# Reading a minibinder interface on haloacid dehalogenase

A phenylalanine stands out on a strand of this haloacid dehalogenase, at a site that mixes aliphatic side chains with acidic and other polar groups. Facing it was a helical minibinder of 91 residues. All structures and binding outcomes described here were predicted by computation, and none was measured.

Target sequence: MQYLALACDYDGTLARDGVVSPQTIDALERLRASGRKLILVTGRLLEDLQETFPRLDLFTSVVAENGALVYRPADATEQLLGEAPPRQFIQALQKRGVTPLSTGRVIVASLHPHETTIVDVINKLGLERQVIFNKEAVMVLPTGVNKGTGLAVALHQLKLSAHNVVGIGDAENDHSFLSLCAYAVAVANALPSLKEQADYTTKADHGDGVTELIEQLLANDS

Starting binder: MSFEAFEYLYKYYMRQIEKGKIPVQDLADRFEGLLYLYLKKLAEKGLGEEEEKIYKEYRKERKKVKNREDVKKLFKKMAEKMKEAFERRSR

Structure prediction before any mutation:
Amino acid sequence: MQYLALACDYDGTLARDGVVSPQTIDALERLRASGRKLILVTGRLLEDLQETFPRLDLFTSVVAENGALVYRPADATEQLLGEAPPRQFIQALQKRGVTPLSTGRVIVASLHPHETTIVDVINKLGLERQVIFNKEAVMVLPTGVNKGTGLAVALHQLKLSAHNVVGIGDAENDHSFLSLCAYAVAVANALPSLKEQADYTTKADHGDGVTELIEQLLANDS
Amino acid sequence: MSFEAFEYLYKYYMRQIEKGKIPVQDLADRFEGLLYLYLKKLAEKGLGEEEEKIYKEYRKERKKVKNREDVKKLFKKMAEKMKEAFERRSR
């Protein structure tokens, strides 16, 4: 058994419109029963993920906030990979009419067309923060934080080699964590750029694509 | 949405290159996201033929990026192409 862990994105990969099908949950359970570990790698805030997906117990580790938070469901421990957003930053964005505005432990998120205002406030306050896009989403994170750096921390904590990890994703912010994985997979609905990076593209979309990959691992990597 | 908004963000990324704190491949990933968003919005229905051509060129050229000078040249080239694309849509 070469692949000891599956690193999986949530929205657009495991989930369709925020929902994971019973069939996909069954596949996750079978992969875990094989002795492999599950790692979730998401841009979502941890509380939002907890409200949306009731089976986080299946995952040995959760990389949330696009790499800024590593959460272990078994003992509810959290590790922050950056500082909380300064109160001055949040207040400045609110005063400039940036809405919606989501604030996590570390991440701040909003939507297009607020990206220029957000960058302007970052510059004026002299913050060491960066803007990352995912479709319409505009995410603000500490410089150097991404899904890849978050996954690296999770793997280190689990004492797993990246050589033993399969990754699956769909969007441009998944490139960083897929580049760490020994085997990179894109779901059928993934962006063309991610499919070009991937070693394999599933035939099925979303969670059905994740199920397809799990079946291949169970059949061929015993 | 305007070229001026894109140009402001382009200048922000050029400053990140000069600071030297972000790996060049990570910068290229972030700029791809920005470029795709603005090309998609410019085309209104997803990427048209000209927007697809710009996006494909970026994807091809970023594979050749090895250092900060490479990424600087690439971003500048793409900003010029984006300016032309916005000008075409203004007519």
């Amino acid at each position: 058994m070469q692949y000891l862990a599956l690193a999986c994105d949530y929205d657009g990969t495991l989930a369709r419109d925020g929902v994971v099908s019973p069939q996909t949950i069954d596949a996750l359970e079978r992969l875990r029963a094989s002795g492999r570990k599950l790692i979730l790698v998401t841009g979502r805030l941890l509380e939002d993920l907890q409200e949306t997906f009731p089976r986080l117990d299946l995952f040995t580790s959760v990389v949330a906030e696009n790499g800024a938070l590593v959460y272990r469901p078994a003992d509810a421990t959290e590790q922050l990979l950056g500082e909380a957003p300064p109160r001055q930053f949040i207040q400045a964005l609110q005063k400039r009419g940036v809405t919606p505005l989501s604030t996590g432990r570390v991440i701040v998120a909003s939507l297009h067309p607020h990206e220029t205002t957000i960058v302007d406030v970052i510059n004026k306050l002299g913050l060491e923060r960066q803007v990352i896009f995912n479709k319409e989403a505009v995410m603000v994170l500490p410089t150097g934080v991404n899904k890849g750096t978050g996954l690296a921390v999770a793997l280190h904590q689990l004492k797993l080699s990246a050589h033993n990890v399969v990754g699956i994703g769909d969007a441009e912010n998944d490139h960083s964590f897929l580049s760490l994985c020994a085997y990179a997979v894109a779901v059928a609905n993934a962006l063309p750029s991610l499919k070009e990076q991937a070693d394999y593209t599933t035939k099925a979309d979303h969670g059905d694509g994740v199920t397809e990959l799990i079946e291949q691992l169970l059949a061929n990597d015993s | 949405m305007s070229f001026e908004a894109f140009e402001y963000l382009y200048k922000y990324y050029m400053r990140q290159i000069e600071k030297g704190k972000i790996p060049v491949q990570d910068l290229a990933d972030r700029f791809e996201g920005l470029l795709y968003l603005y090309l998609k919005k410019l085309a209104e229905k997803g990427l048209g033929e000209e927007e697809e051509k710009i996006y494909k060129e970026y994807r091809k050229e970023r594979k050749k990026v090895k250092n900060r000078e490479d990424v600087k040249k690439l971003f500048k080239k793409m900003a010029e192409k984006m300016k032309e694309a916005f000008e075409r849509r203004s007519r």

The phenylalanine is target F133. Binder helix 1 lay along the target helix bearing T116 and V119, helix 2 crossed the strand running from R129 to F133, and helix 3 reached target S193 and E196. Each round made substitutions in the current lead, the best binder up to that point.

## Helices 1 and 2 around the target strand

In round 1, Y12H/Y38V made predicted affinity fall sharply. Binder Y12, on helix 1, had rested against target V119 and hydrogen-bonded to the backbone of R129, while Y38, on helix 2, had bonded to target E115. The variant could not be placed reliably on the target. The shorter side chains probably failed to span those gaps, although the damage could not be assigned to either one.

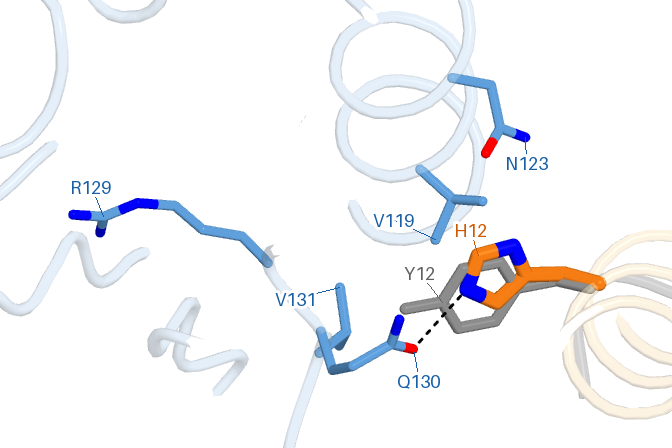
Binder Y12H near target V119, N123 and R129 to V131, with the old side chain gray, the new one orange and target residues blue. Here and below, any dashes link polar atoms that lie close in one sampled model; the text counts only contacts that most of the models share.

Round 2 tried L9I/V24I, which underperformed the starting design in silico. On helix 1, isoleucine touched target E115, T116 and V119 just as leucine had, and binder Y12 added a contact with target N123. Position 24, on helix 2, had no lasting contact in either form. These contacts did not explain the decline.

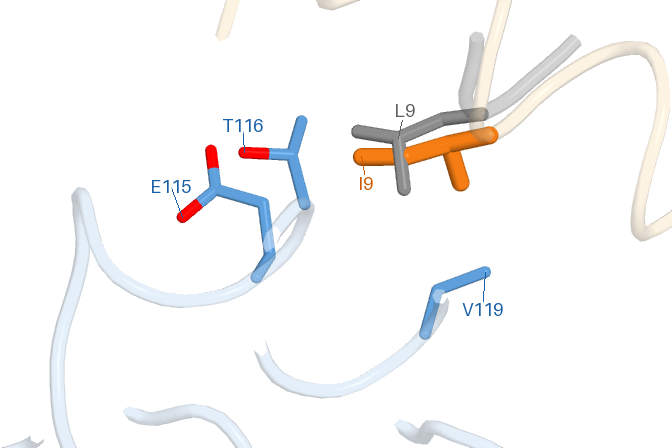
Binder L9I beside target E115, T116 and V119.

With L9I/P23S in round 3, predicted affinity rose sharply. This time I9 reached target F133 as well as E115, T116 and V119. Binder Y12 also settled against target V131, and Y38 against target E115. Loop position 23 stayed clear of the target before and after. Because L9I had also appeared in a losing pair, the difference lay with its companions, and removing a rigid proline may have let the helices seat better. The L9I/P23S variant became the current lead.

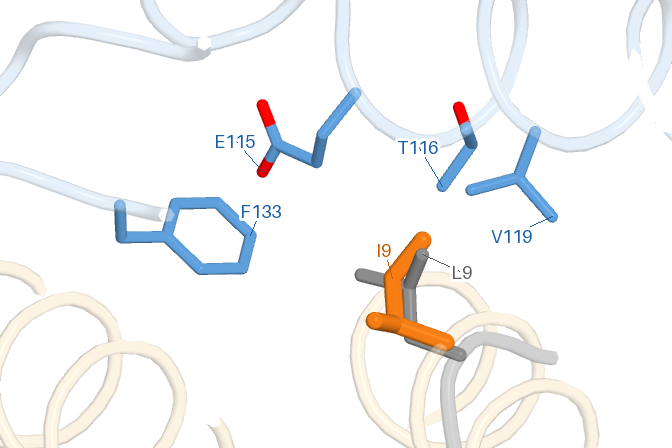
Binder L9I with target E115, T116, V119 and F133.

Round 4, I9S/L37Y, was computed to be strongly unfavorable. In the lead, binder I9 and L37 both touched target F133, with L37, on helix 2, also meeting target H112. No dependable binding mode emerged for the variant. Serine offers little nonpolar surface and tyrosine may have crowded the leucine's space, so either could have been responsible.

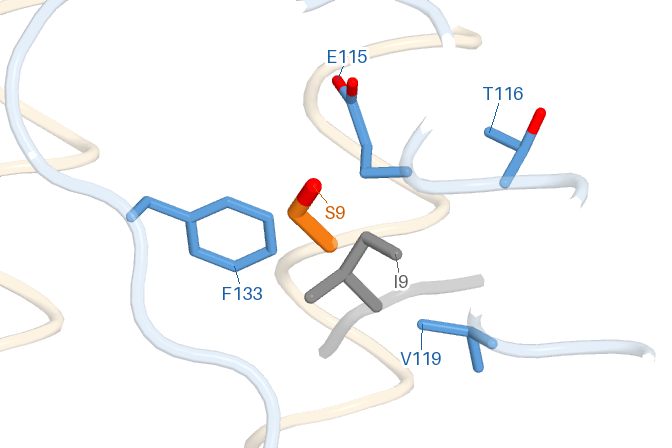
Binder I9S and target E115, T116, V119 and F133.

The same positions changed to I9H/L37G in round 5, and the variant underperformed by a wide margin in silico. Its placement was again uncertain. Histidine put a polar ring where isoleucine had met target V119 and F133, while glycine removed the side chain at 37 and tends to destabilize helices. Together, the two rounds suggested that the packing around target F133 was sensitive to shape.

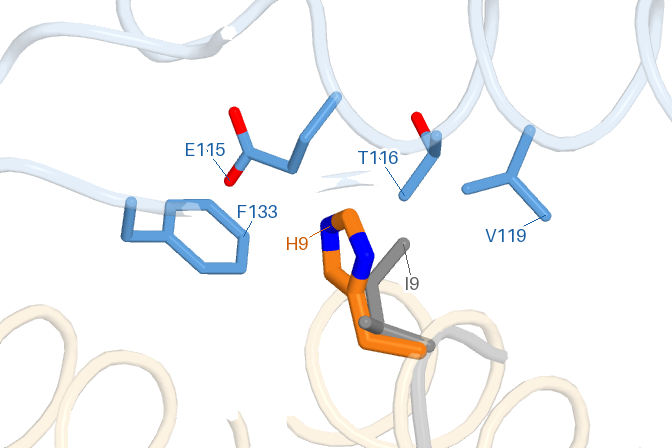
Binder I9H, overlaid on the earlier design's pose, with target E115, T116, V119 and F133.

## Charged and polar contacts around the strand

Round 6 introduced K21R/K41Y and left predicted affinity about level. In the binder loop, arginine preserved the lysine's salt bridge to target E128. On helix 2, Y41 gave up both the salt bridge to target E136 and the contact with H112. Other interactions slipped, including the bond from binder Y38 to target E115, while binder M1 engaged target H112, E115 and F133. Gains may have offset losses, and neither substitution was kept.

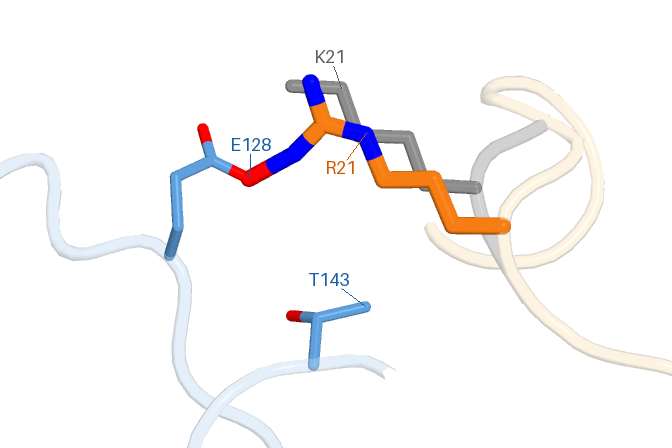
Binder K21R next to target E128 and T143.

Round 7 brought A5R/R30N, which far outperformed the current lead in silico. On helix 1, A5 had only grazed target T116. Arginine lay against that threonine and hydrogen-bonded to it and to the backbone of target P113, a role suited to a long side chain tipped with donors. On helix 2, N30 retained the bond to target Q130 but lost the arginine's packing against Q130 and I132. Binder Y12 also gained contact with target I122. The new bonds made R5 the likelier source of the gain, though it was never tested alone. Both substitutions were carried forward.

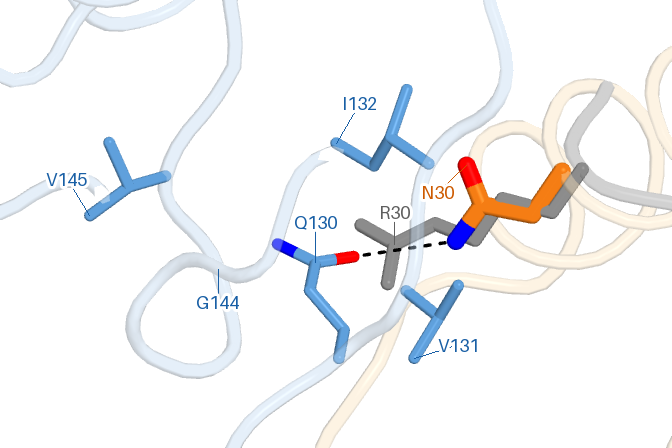
Binder R30N with target Q130, V131, I132, G144 and V145.

## Helix 3 and the target's flanking helices

R59M/N67T, in round 8, was computed to be roughly neutral and was not adopted. On helix 3, methionine kept the arginine's contacts with target P192 and S193 but lost E196, salt bridge included. Loop position 67 never engaged the target steadily, and binder E32 gained a hydrogen bond to target H175. The salt bridge seemed dispensable, as is common where water competes for the charges.

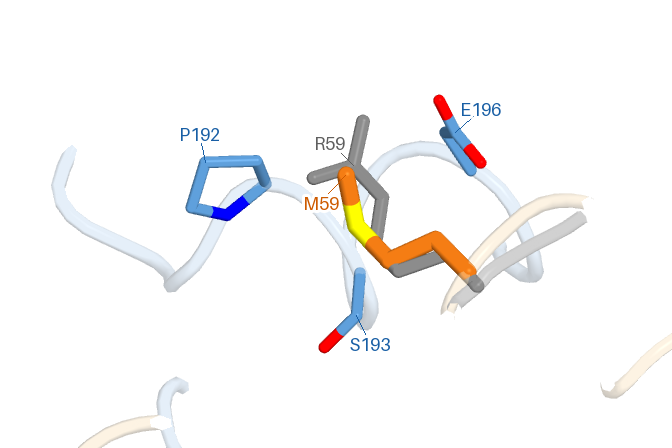
Binder R59M facing target P192, S193 and E196.

Predicted affinity hardly moved with S2L/Y8V in round 9, so the lead stood. On helix 1, valine still touched target T116 and V119 but lacked the tyrosine's packing and hydrogen bond with D120. Loop position 2 remained unengaged, and binder Y38 picked up target H112. Reaching target D120 apparently added little.

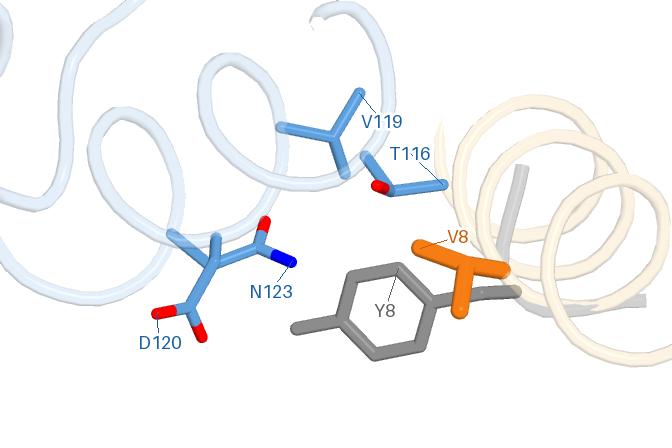
Binder Y8V alongside target T116, V119, D120 and N123.

## The early turns of helix 2

Round 10 combined D29T/N30M, and predicted affinity fell. Binder position 29 shifted from target H175 to E172, and M30 exchanged the hydrogen bond to target Q130 for packing against I132. Binder E32 and Y55 lost their bonds to target S193, and binder Y36 left target L191. E32 also came close to the like-charged target E172. New interactions, including a salt bridge from binder R62 to that glutamate, apparently did not make up for the disturbance.

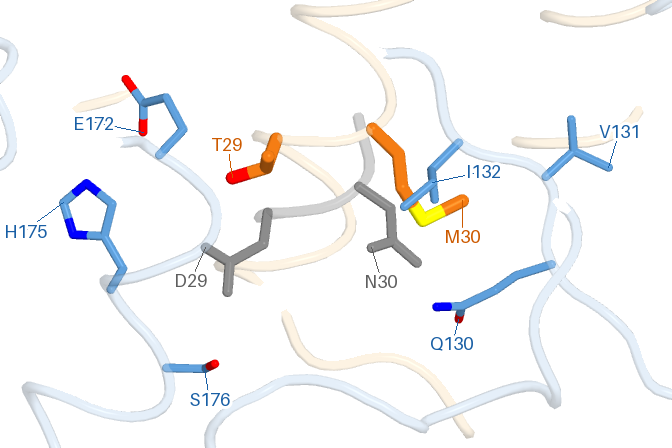
Binder D29T/N30M with target Q130 to I132, E172, H175 and S176.

In round 11, N30M/E32H performed about as well as the current lead in silico and was set aside. Methionine lost the bond to target Q130 and only brushed the strand, and binder I22 also lost touch with Q130. H32 preserved the hydrogen bond to target S193 and packed against it. Since M30 was tolerated here, D29T became the stronger suspect in round 10, although H32 could have masked a cost.

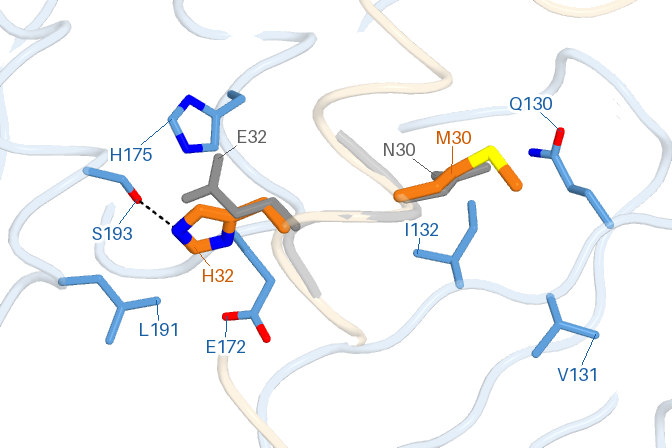
Binder N30M/E32H with target Q130 to I132, E172, H175, L191 and S193.

## The contact face of helix 1

Round 12, Y8T/I9T, produced no clear change in predicted affinity and left the lead in place. Of the tyrosine's target partners, T8 kept only T116. I9, which in this lead touched target E115, T116 and V119 but no longer F133, gave way to a threonine that touched F133 instead. Binder Y13 also met F133, and Y38 met target H112. Position 9 therefore did not have to be strictly hydrophobic. Threonine shares isoleucine's beta branch, which serine and histidine lack, but rounds 4 and 5 may equally have turned on the loss of binder L37.

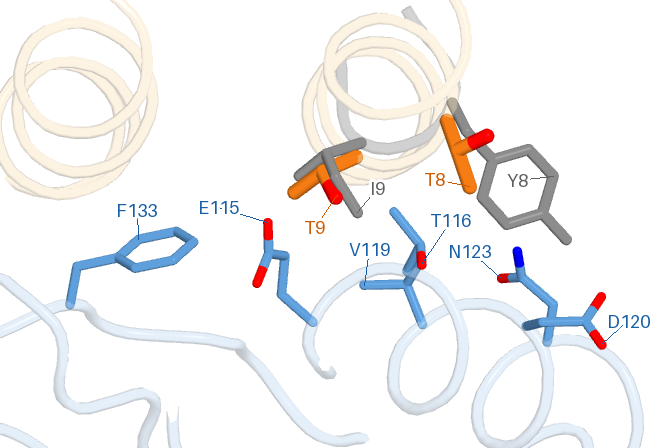
Binder Y8T/I9T with target E115, T116, V119, D120 and F133.

R5I/Y8N was computed to be unfavorable in round 13. Isoleucine could not reproduce the arginine's hydrogen bonds to target P113 and T116 and scarcely reached the threonine. N8 lost target D120 and made only glancing contact with T116 and V119. Because position 8 had accepted valine and threonine, losing R5 was the more plausible cause, though weaker packing at 8 may have contributed.

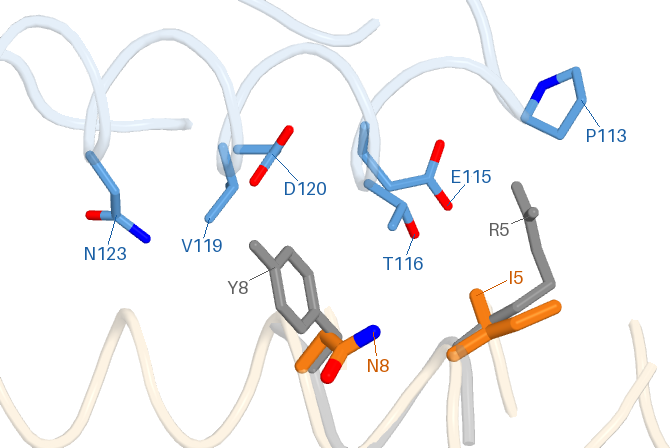
Binder R5I/Y8N near target P113, T116, V119 and D120.

## From the flanks back to the strand

Round 14 tested R15S/R59G, and predicted affinity stayed much the same. On helix 1, serine dropped the hydrogen bond to target N123, and on helix 3, glycine gave up target P192, S193 and E196. Binder K63 came against target E196, and E32 bonded to target H175. Neither arginine appeared essential, perhaps because other residues compensated, and the lead was unchanged.

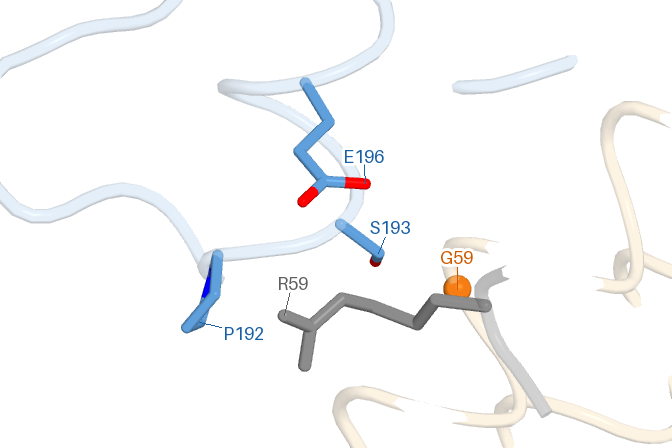
Binder R59G opposite target P192, S193 and E196.

With L34R/L37P in round 15, predicted affinity fell steeply. Both helix 2 leucines had covered target F133, and L37 had also touched target H112 and E136. The variant yielded no trustworthy complex. Arginine probably brought a charge into a nonpolar contact, and proline probably distorted the helix, but their effects were not separated.

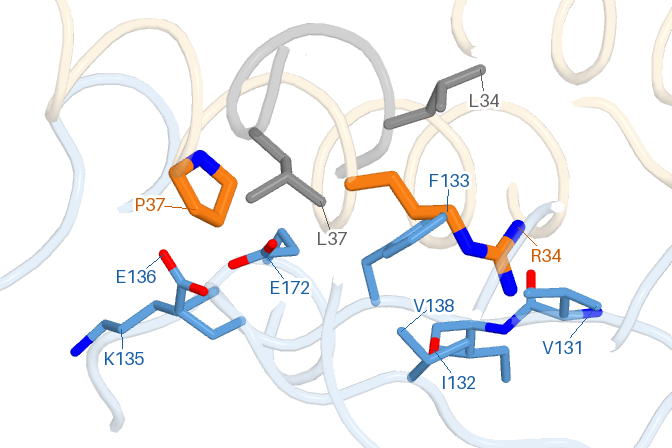
Binder L34R/L37P, overlaid on the earlier design's pose, with target V131 to F133, K135 and E136.

## The interface as a whole

The best design was the lead from round 7. It carried A5R/L9I/P23S/R30N and far outperformed the starting binder in silico.

Final binder: MSFERFEYIYKYYMRQIEKGKISVQDLADNFEGLLYLYLKKLAEKGLGEEEEKIYKEYRKERKKVKNREDVKKLFKKMAEKMKEAFERRSR

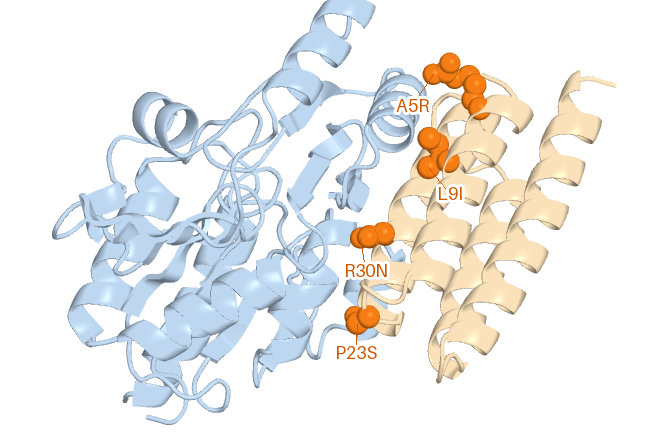
The final complex, with the target pale blue, the binder pale orange and side chains that differ from the start as orange spheres.

The predictions favored a nonpolar cover for target F133, supplied by binder L34 and L37, surrounded by long side chains able to form hydrogen bonds. These included R5 reaching target P113 and T116, Y12 reaching the strand backbone, and Y38 reaching target E115. Isoleucine or threonine served at binder position 9, and serine at 23 accompanied a large gain without contacting the target. Keeping binder D29 by target H175, with a hydrogen-bonding partner for target S193 at position 32, also appeared favorable. Binder positions 8, 15, 30, 41 and 59 were more permissive, and 21 accepted either lysine or arginine.

The predictions disfavored variants that shortened binder Y12 and Y38 together, put a charge at 34, replaced L37 with tyrosine, glycine or proline, or stripped the hydrogen bonds from 5 and 8 at once. Since substitutions always came in pairs, each preference for a single position remained an inference.